Side-chain swaps in a nanobody against glycine cleavage system H protein

The target was glycine cleavage system H protein from Clostridium botulinum: MKVLNNLLYTGDHEWIRVEDNKAYIGISDCAQRMLSDIVFVELPEVDDEIAKGETFATIESVKAASDSYMPVSGTIVEINEELEDNPAALNEDPYGSWIIAVEMSDKSELEELIKPEVYEKICEELDKEA

The starting nanobody, numbered sequentially like the target, was: EVQLLESGGGEVQPGGSLRLSCAASGFTFSKYAMSWYRQAPGKQREWVSTIFRDGEAFYAESVKGRFTISRDNAKNTLYLQMSSLRAEDTAVYYCATYGMVPSRGRIYFRTYWGQGTLVTVKP

The predicted pose of the binder on its target:
């Protein structure tokens, strides 16, 4: 199970990479392992304004569907259109396969997010079979 | 249904101590990490501390050495012992857990929150 030290994470298994007022968002390696083979990603539209905690994407796998939630409030400035043709990229390289880029509207919302060391242990405990 | 109920908040002088409790139900408490968060007036909610099922605990730098998180798995209760309290610790304190909820072809990766308990450190 891979967790990168330069990211922040949500308890809902999104990662966020912050670059000034812009941020890239995807799902963690923990999330993609639990979903299994991903076959479809429903992307938002550029210029959508989406609040923290609201759904920005739906990810469908051979086992299940799951929503992904905004870690921070913002406006969608980029979508990763490669995921329309190759949703399996989320399984193969979850940290290289960002889903959206956003212009954050309130950077203080990052204060709720989880640092890598804590997130790694959360994933290790959840990785056990139910 | 996951339920988290915080208690133990109140008013305290600077340098004082409080112990918060969080009663948990609706899930197998002993299998999940438990966290405290807080939200000061006019601020966003921030992470305070997490305790794992094996008892290992992590703390935000701002509370390290002053707060101690603990759990009693037999009572399904999470605790936060706060000491050396400062005005900046004034906040509503929330307990949280990071569950996974399967539901008929969906997986919900969810953080569950309590309603919070207010801690006021008087100036």
């Amino acid at each position: 199970m891979k967790v990168l030290n330069n990211l922040l994470y949500t308890g809902d298994h999104e990662w966020i990479r912050v670059e000034d007022n812009k941020a890239y968002i995807g799902i963690s390696d923990c999330a993609q392992r639990m979903l299994s083979d991903i076959v479809f990603v429903e992307l938002p539209e550029v210029d959508d304004e989406i609040a923290k905690g609201e759904t920005f994407a739906t990810i469908e796998s051979v086992k299940a569907a799951s929503d992904s939630y905004m870690p921070v409030s913002g406006t969608i400035v980029e979508i990763n259109e490669e995921l329309e043709d190759n949703p399996a990229a989320l399984n193969e390289d979850p940290y290289g396969s960002w889903i959206i880029a956003v212009e954050m509207s309130d950077k203080s919302e990052l204060e709720e997010l989880i640092k890598p060391e804590v997130y790694e242990k959360i994933c290790e405990e959840l990785d056990k079979e139910a | 249904e996951v339920q988290l109920l915080e208690s133990g908040g109140g008013e305290v002088q600077p340098g004082g101590s409080l112990r918060l409790s969080c009663a948990a139900s609706g899930f197998t408490f002993s299998k999940y990490a438990m966290s405290w968060y807080r939200q000061a007036p006019g601020k966003q909610r921030e992470w305070v501390s997490t305790i794992f099922r094996d008892g290992e605990a992590f703390y935000a730098e701002s509370v390290k050495g002053r707060f101690t998180i603990s759990r009693d798995n037999a009572k399904n209760t999470l605790y936060l012992q706060m000491s050396s309290l400062r005005a900046e610790d004034t906040a509503v304190y929330y307990c949280a857990t990071y569950g996974m909820v399967p539901s008929r072809g969906r997986i919900y990766f969810r953080t569950y929150w309590g309603q919070g308990t207010l801690v006021t450190v008087k100036p």

All structures and outcomes were computed rather than measured, with each effect judged by comparing predicted interfaces.

Trial 1 changed binder Arg53 to His in CDR2. With this swap, the predicted complex seemed more loosely bound. Arg53 had rested against target Glu125 and made a backbone hydrogen bond to it, whereas His53 could not be placed reliably. A shorter, mostly neutral side chain may have suited this acidic spot less well. The starting sequence remained the working design.

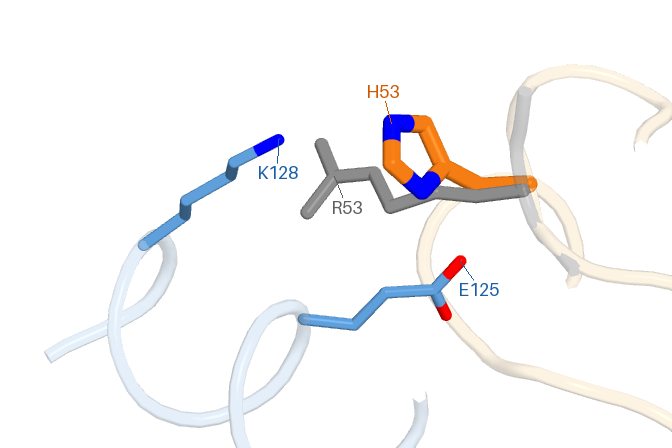
Arg53 to His beside target Glu125 and Lys128, with the old side chain gray, the new one orange and target residues blue. Each close-up shows one of several predicted models, with close polar atoms joined by dashes; the text counts only contacts that most of the models share.

Trial 2 changed binder Arg110 to Asn in CDR3. The variant's predicted engagement with the target likely faded, and the swap was dropped. Arg110 had only grazed target Asp12, and the position of Asn110 was uncertain. So faint a contact explained little, though a positive charge near the aspartate may have helped.

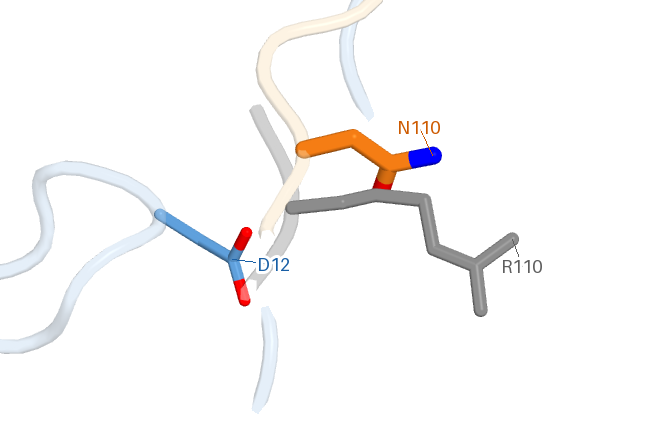
Arg110 to Asn beside target Asp12.

Trial 3 changed binder Pro102 to Gln in CDR3. Once the swap was made, the modelled interaction was strengthened, and Gln102 entered the working design. Proline had made no consistent contact, while glutamine brushed target Lys63. Elsewhere, binder Ile107 gained packing against target Leu35, and binder Tyr32 lost its contact with target Leu126. Removing the rigid proline perhaps let the loop settle differently.

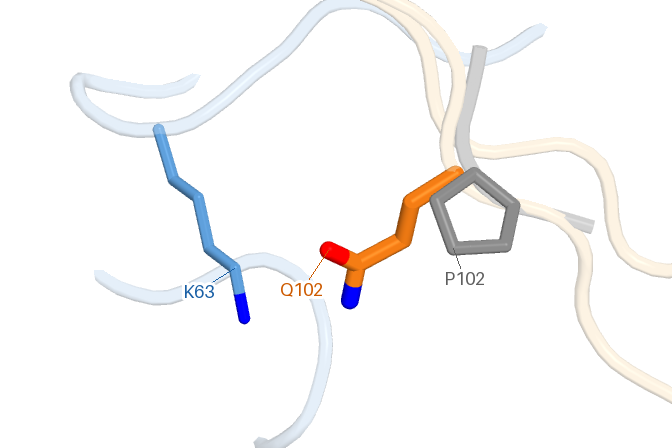
Pro102 to Gln beside target Lys63.

Trial 4 changed binder Arg106 to Asn in CDR3. As a result, some predicted affinity was lost, so arginine stayed. It had lain against target Ala65 and formed a salt bridge with Asp67. The short, neutral asparagine only skimmed target Ala64 and Ala65, and binder Ile107 lost its contact with target Leu35. The missing charge pair was a plausible cause.

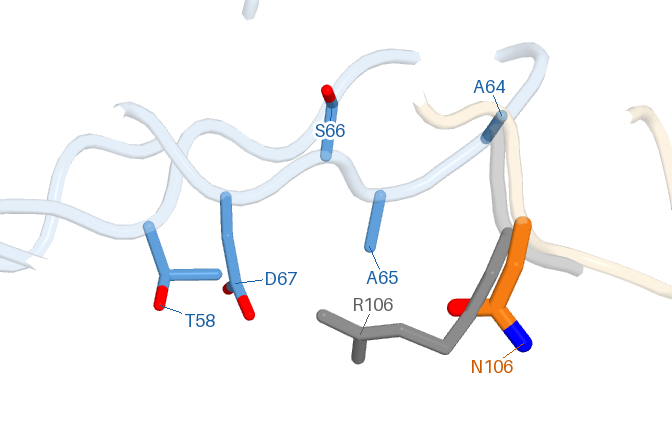
Arg106 to Asn with target Ala64, Ala65, Ser66 and Asp67.

Trial 5 changed binder Phe52 to Gln in CDR2. With this swap, the modelled complex seemed far more loosely bound, and Phe52 was retained. The ring had covered target Val118, Lys121, Ile122 and Glu125 along one face of a helix. Glutamine had no dependable placement, and was probably too polar to replace that broad hydrophobic contact.

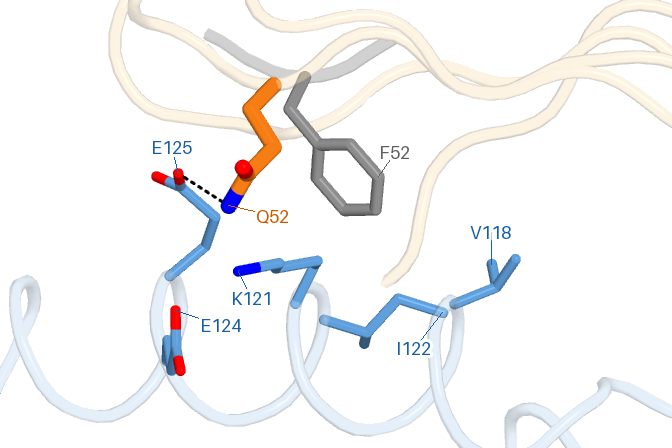
Phe52 to Gln with target Val118, Lys121, Ile122 and Glu125.

Trial 6 changed binder Tyr108 to Ile in CDR3. The variant's computed engagement likely intensified, and Ile108 was carried forward. Neither side chain touched the target consistently, and binder Phe109 lost its packing against target Ala31. The contacts did not explain the gain, which may have come through the shape of the loop.

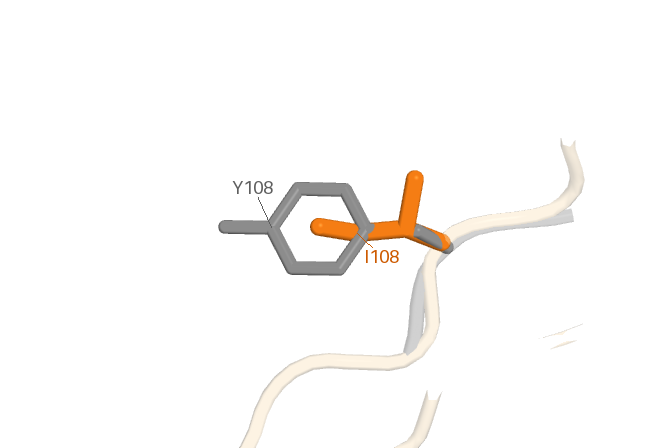
Tyr108 to Ile, with no target residue close enough to draw.

Trial 7 changed binder Asp54 to Trp in CDR2. Once the swap was made, the predicted interaction was severely undermined, and the variant was set aside. Asp54 had formed a salt bridge with target Lys121, despite lying near the like-charged Glu125. Tryptophan could not be positioned with confidence. Its bulk, the loss of the charge pair or both could have been responsible.

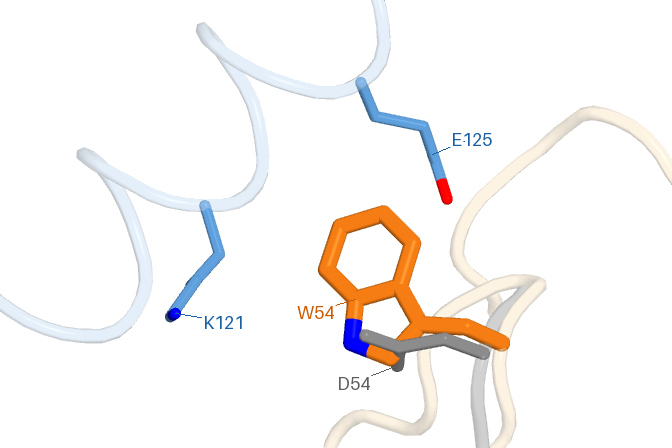
Asp54 to Trp beside target Lys121 and Glu125.

Trial 8 changed binder Asp54 to Glu. As a result, predicted affinity was neither clearly gained nor lost, and Asp54 stayed. The longer acid made only a glancing contact with target Glu125 and no longer bridged to Lys121. That bridge therefore seemed dispensable, suggesting that tryptophan had suffered more from its size or lack of negative charge.

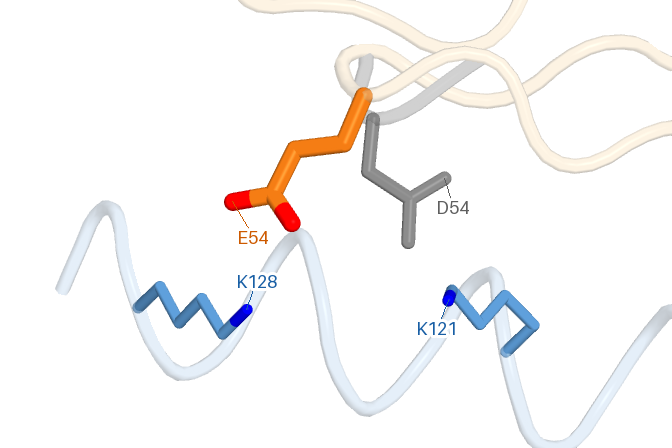
Asp54 to Glu with target Lys121 and Lys128.

Trial 9 changed binder Phe52 to Met in CDR2 and Met100 to Ile in CDR3. With both swaps, the predicted complex seemed about as tightly bound, and neither was adopted. Met52 kept the ring's contacts with target Lys121, Ile122 and Glu125, but not Val118. Ile100 still met target Met34 and also reached Leu126. Binder Phe109 regained target Ala31, while target Lys121 lost its salt bridge with binder Asp54 and its packing with binder Glu56. Gains and losses may have cancelled, but the swaps were not tested separately.

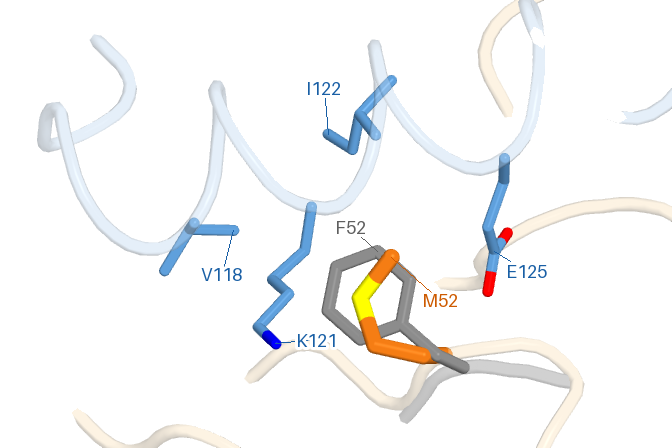
Phe52 to Met with target Val118, Lys121, Ile122 and Glu125.

Trial 10 changed binder Thr50 to Arg in CDR2 and Phe109 to Lys in CDR3. The variant's predicted engagement likely faded sharply, and both swaps were discarded. Thr50 had sat against target Val118, and Phe109 against target Asp12, His13 and Met34. Neither replacement had a reliable position. Both put long, charged side chains at sites of close packing, so either could have done the damage.

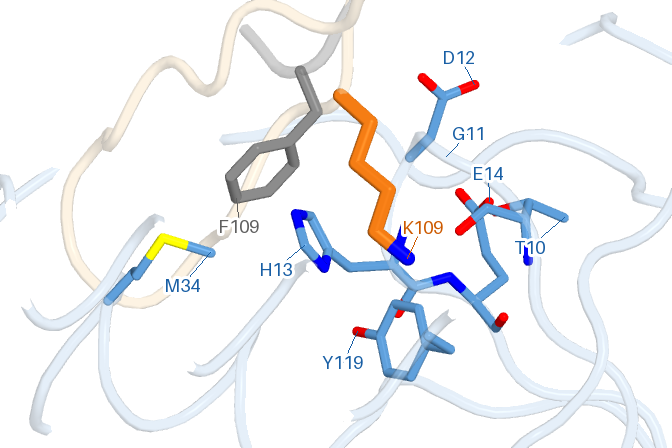
Phe109 to Lys, laid onto the earlier design's pose, near target Gly11, Asp12, His13 and Met34.

Trial 11 changed binder Thr111 to Pro in CDR3. Once the swap was made, the computed interaction was greatly undermined, so threonine stayed. It had only lightly touched target Gly11 and Asp12, and proline's placement was unresolved. Proline restricts the backbone and lacks both an amide hydrogen and a hydroxyl, which may have mattered more than those light contacts implied.

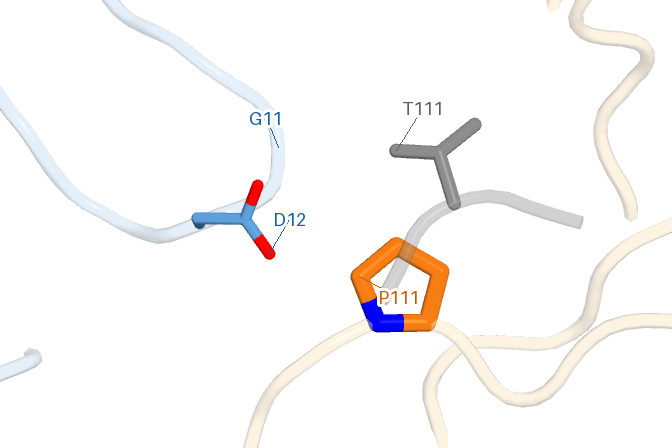
Thr111 to Pro beside target Gly11 and Asp12.

Trial 12 changed binder Ile107 to Glu in CDR3. As a result, much of the predicted affinity was lost, and the swap was rejected. Ile107 had nestled against target Leu35 and Ala64, with backbone hydrogen bonds to Ala65 and Ser66. Glutamate had no trustworthy placement. Burying a charge against this nonpolar patch was probably costly, and may also have disturbed the backbone pairing.

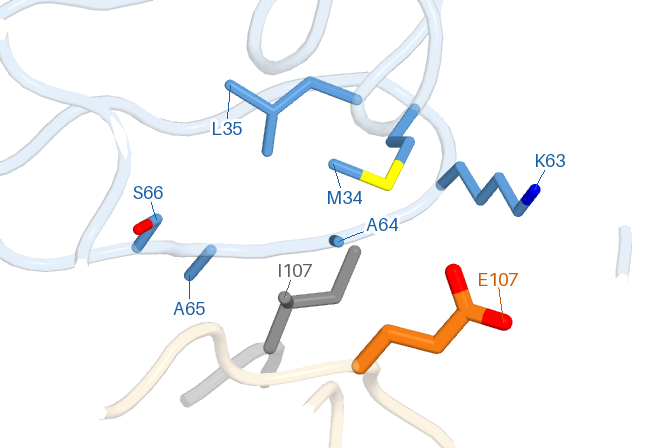
Ile107 to Glu with target Met34, Leu35, Ala64, Ala65 and Ser66.

Trial 13 changed binder Thr50 to His. With this swap, the modelled complex seemed much more loosely bound, and the working design was unchanged. Threonine had fitted against target Val118, but histidine could not be located with any certainty. The site may have had too little room for a ring.

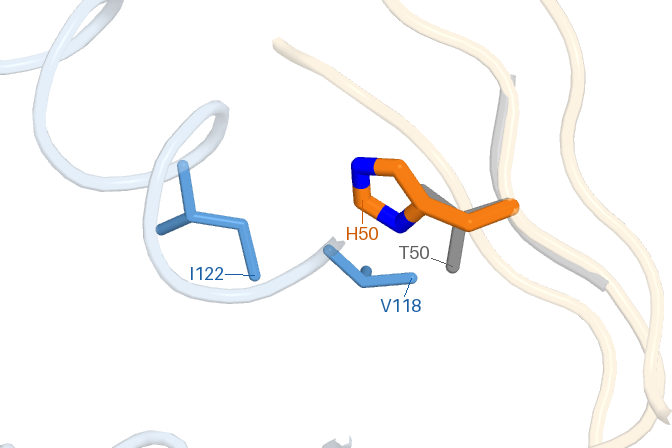
Thr50 to His, laid onto the earlier design's pose, near target Val118 and Ile122.

Trial 14 changed binder Thr50 to Leu. The variant's computed engagement likely fell steeply, and Thr50 again stayed. Leucine might have suited threonine's hydrophobic partner, target Val118, yet it too lacked a reliable position. Every replacement tried here was larger than threonine, which pointed to crowding, although a need for its hydroxyl was not excluded.

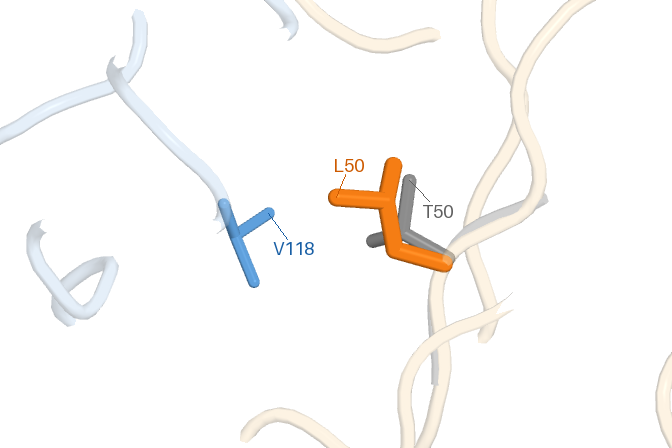
Thr50 to Leu, laid onto the earlier design's pose, beside target Val118.

Trial 15 changed binder Met100 to Val and Gln102 to Trp, both in CDR3. Once these swaps were made, the predicted interaction was strengthened, and both joined the working design. Val100 kept the contact with target Met34 and added Leu126. Trp102 grazed target Met34 and Ala64, where glutamine had brushed Lys63, and binder Ile107 gained packing against target Met34. Fuller hydrophobic cover around that methionine may have helped, but neither swap could be credited alone.

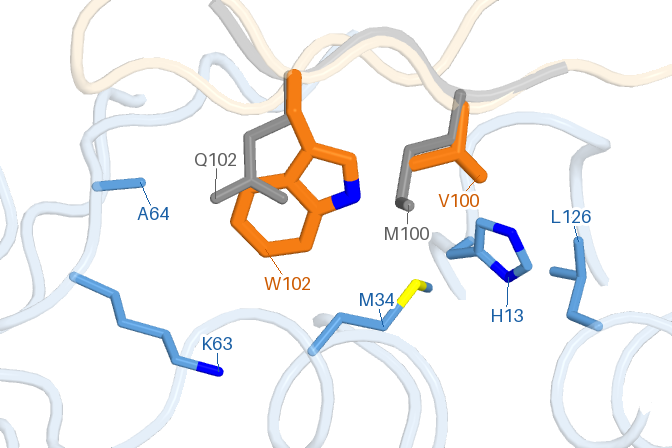
Met100 to Val and Gln102 to Trp with target His13, Met34, Lys63, Ala64 and Leu126.

Trial 16 changed binder Ile107 to Leu. As a result, computed affinity was essentially neither gained nor lost, and Ile107 remained. Leucine kept the packing against target Met34 and Leu35 and the backbone hydrogen bonds to Ala65 and Ser66, but gave up packing against Ala64 and Ser66. Set beside the glutamate result, this suggested that hydrophobic character mattered more than exact branching.

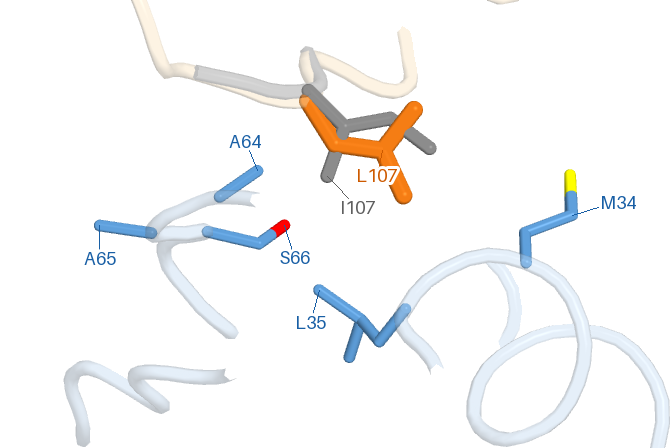
Ile107 to Leu with target Met34, Leu35, Ala64, Ala65 and Ser66.

Trial 17 changed binder Glu56 to Asp in CDR2. With this swap, the predicted complex seemed about as tightly bound, so Glu56 stayed. Both acids lay against target Lys121 and formed a salt bridge with it. The flexible lysine could apparently accommodate either length.

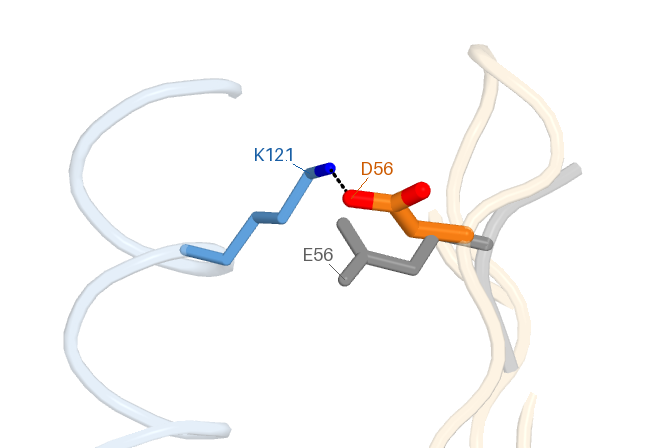
Glu56 to Asp beside target Lys121.

Trial 18 changed binder Gly99 to Leu in CDR3. The variant's predicted engagement likely intensified, and Leu99 was kept. Neither residue made a lasting contact with the target, but binder Thr111 gained a hydrogen bond to target Asp12. Replacing a flexible glycine may have steadied the loop, an indirect effect that the contacts could not establish.

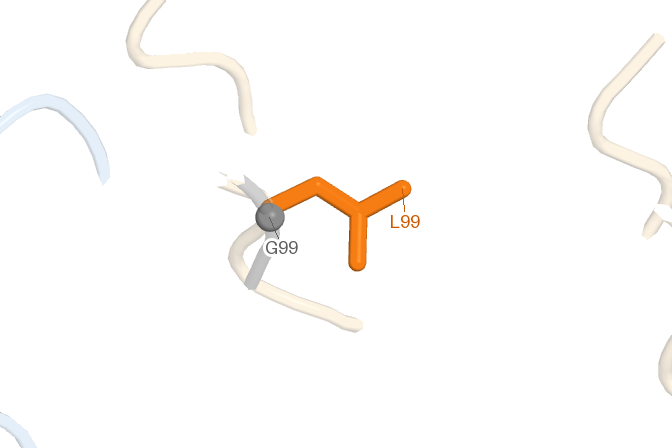
Gly99 to Leu, with no target residue near enough to show.

The best design combined Gly99 to Leu, Met100 to Val, Pro102 to Trp (by way of Gln) and Tyr108 to Ile, and was predicted to bind far better than the start, with a confidently modelled interface. Its sequence was: EVQLLESGGGEVQPGGSLRLSCAASGFTFSKYAMSWYRQAPGKQREWVSTIFRDGEAFYAESVKGRFTISRDNAKNTLYLQMSSLRAEDTAVYYCATYLVVWSRGRIIFRTYWGQGTLVTVKP

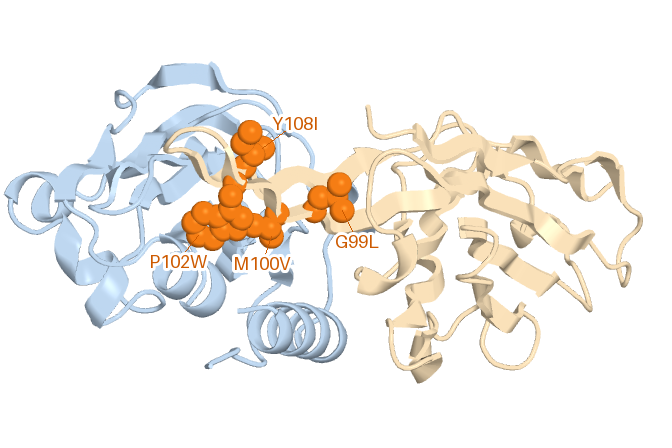
The whole final complex, with the target pale blue, the binder pale orange and side chains that differ from the start as orange spheres.

On the target helix carrying Val118, Lys121, Ile122 and Glu125, the predictions favored a broad hydrophobic side chain at binder position 52 and a small threonine at 50. Phe served at 52, with Met tolerated in a paired swap. Around them, the predictions favored binder Arg53, which in the final model bridged to target Glu129, and acids of either length at 54 and 56, near target Lys121.

In CDR3, they favored hydrophobic cover for target Met34 and its surroundings, supplied by binder Val100, Phe109 and Ile or Leu at 107. Binder Gly105 and Ile107 paired with the backbone of target Ala65, binder Arg106 matched the charge of target Asp67, and binder Thr111 hydrogen-bonded to target Asp12. Binder Tyr98, Phe58 and framework residues also contributed contacts, including a salt bridge from Arg45 to target Glu112, but were never varied.

The predictions disfavored larger residues at binder position 50, a polar one at 52, a bulky aromatic at 54, an acid at 107, proline at 111 and the tested replacements of arginine at 53, 106 and 110. Lysine at 109 was suspect but never isolated. Overall, they favored keeping the central packing and charge pattern while tuning CDR3 positions with little or no direct contact, where Leu99 and Ile108 each improved predicted binding.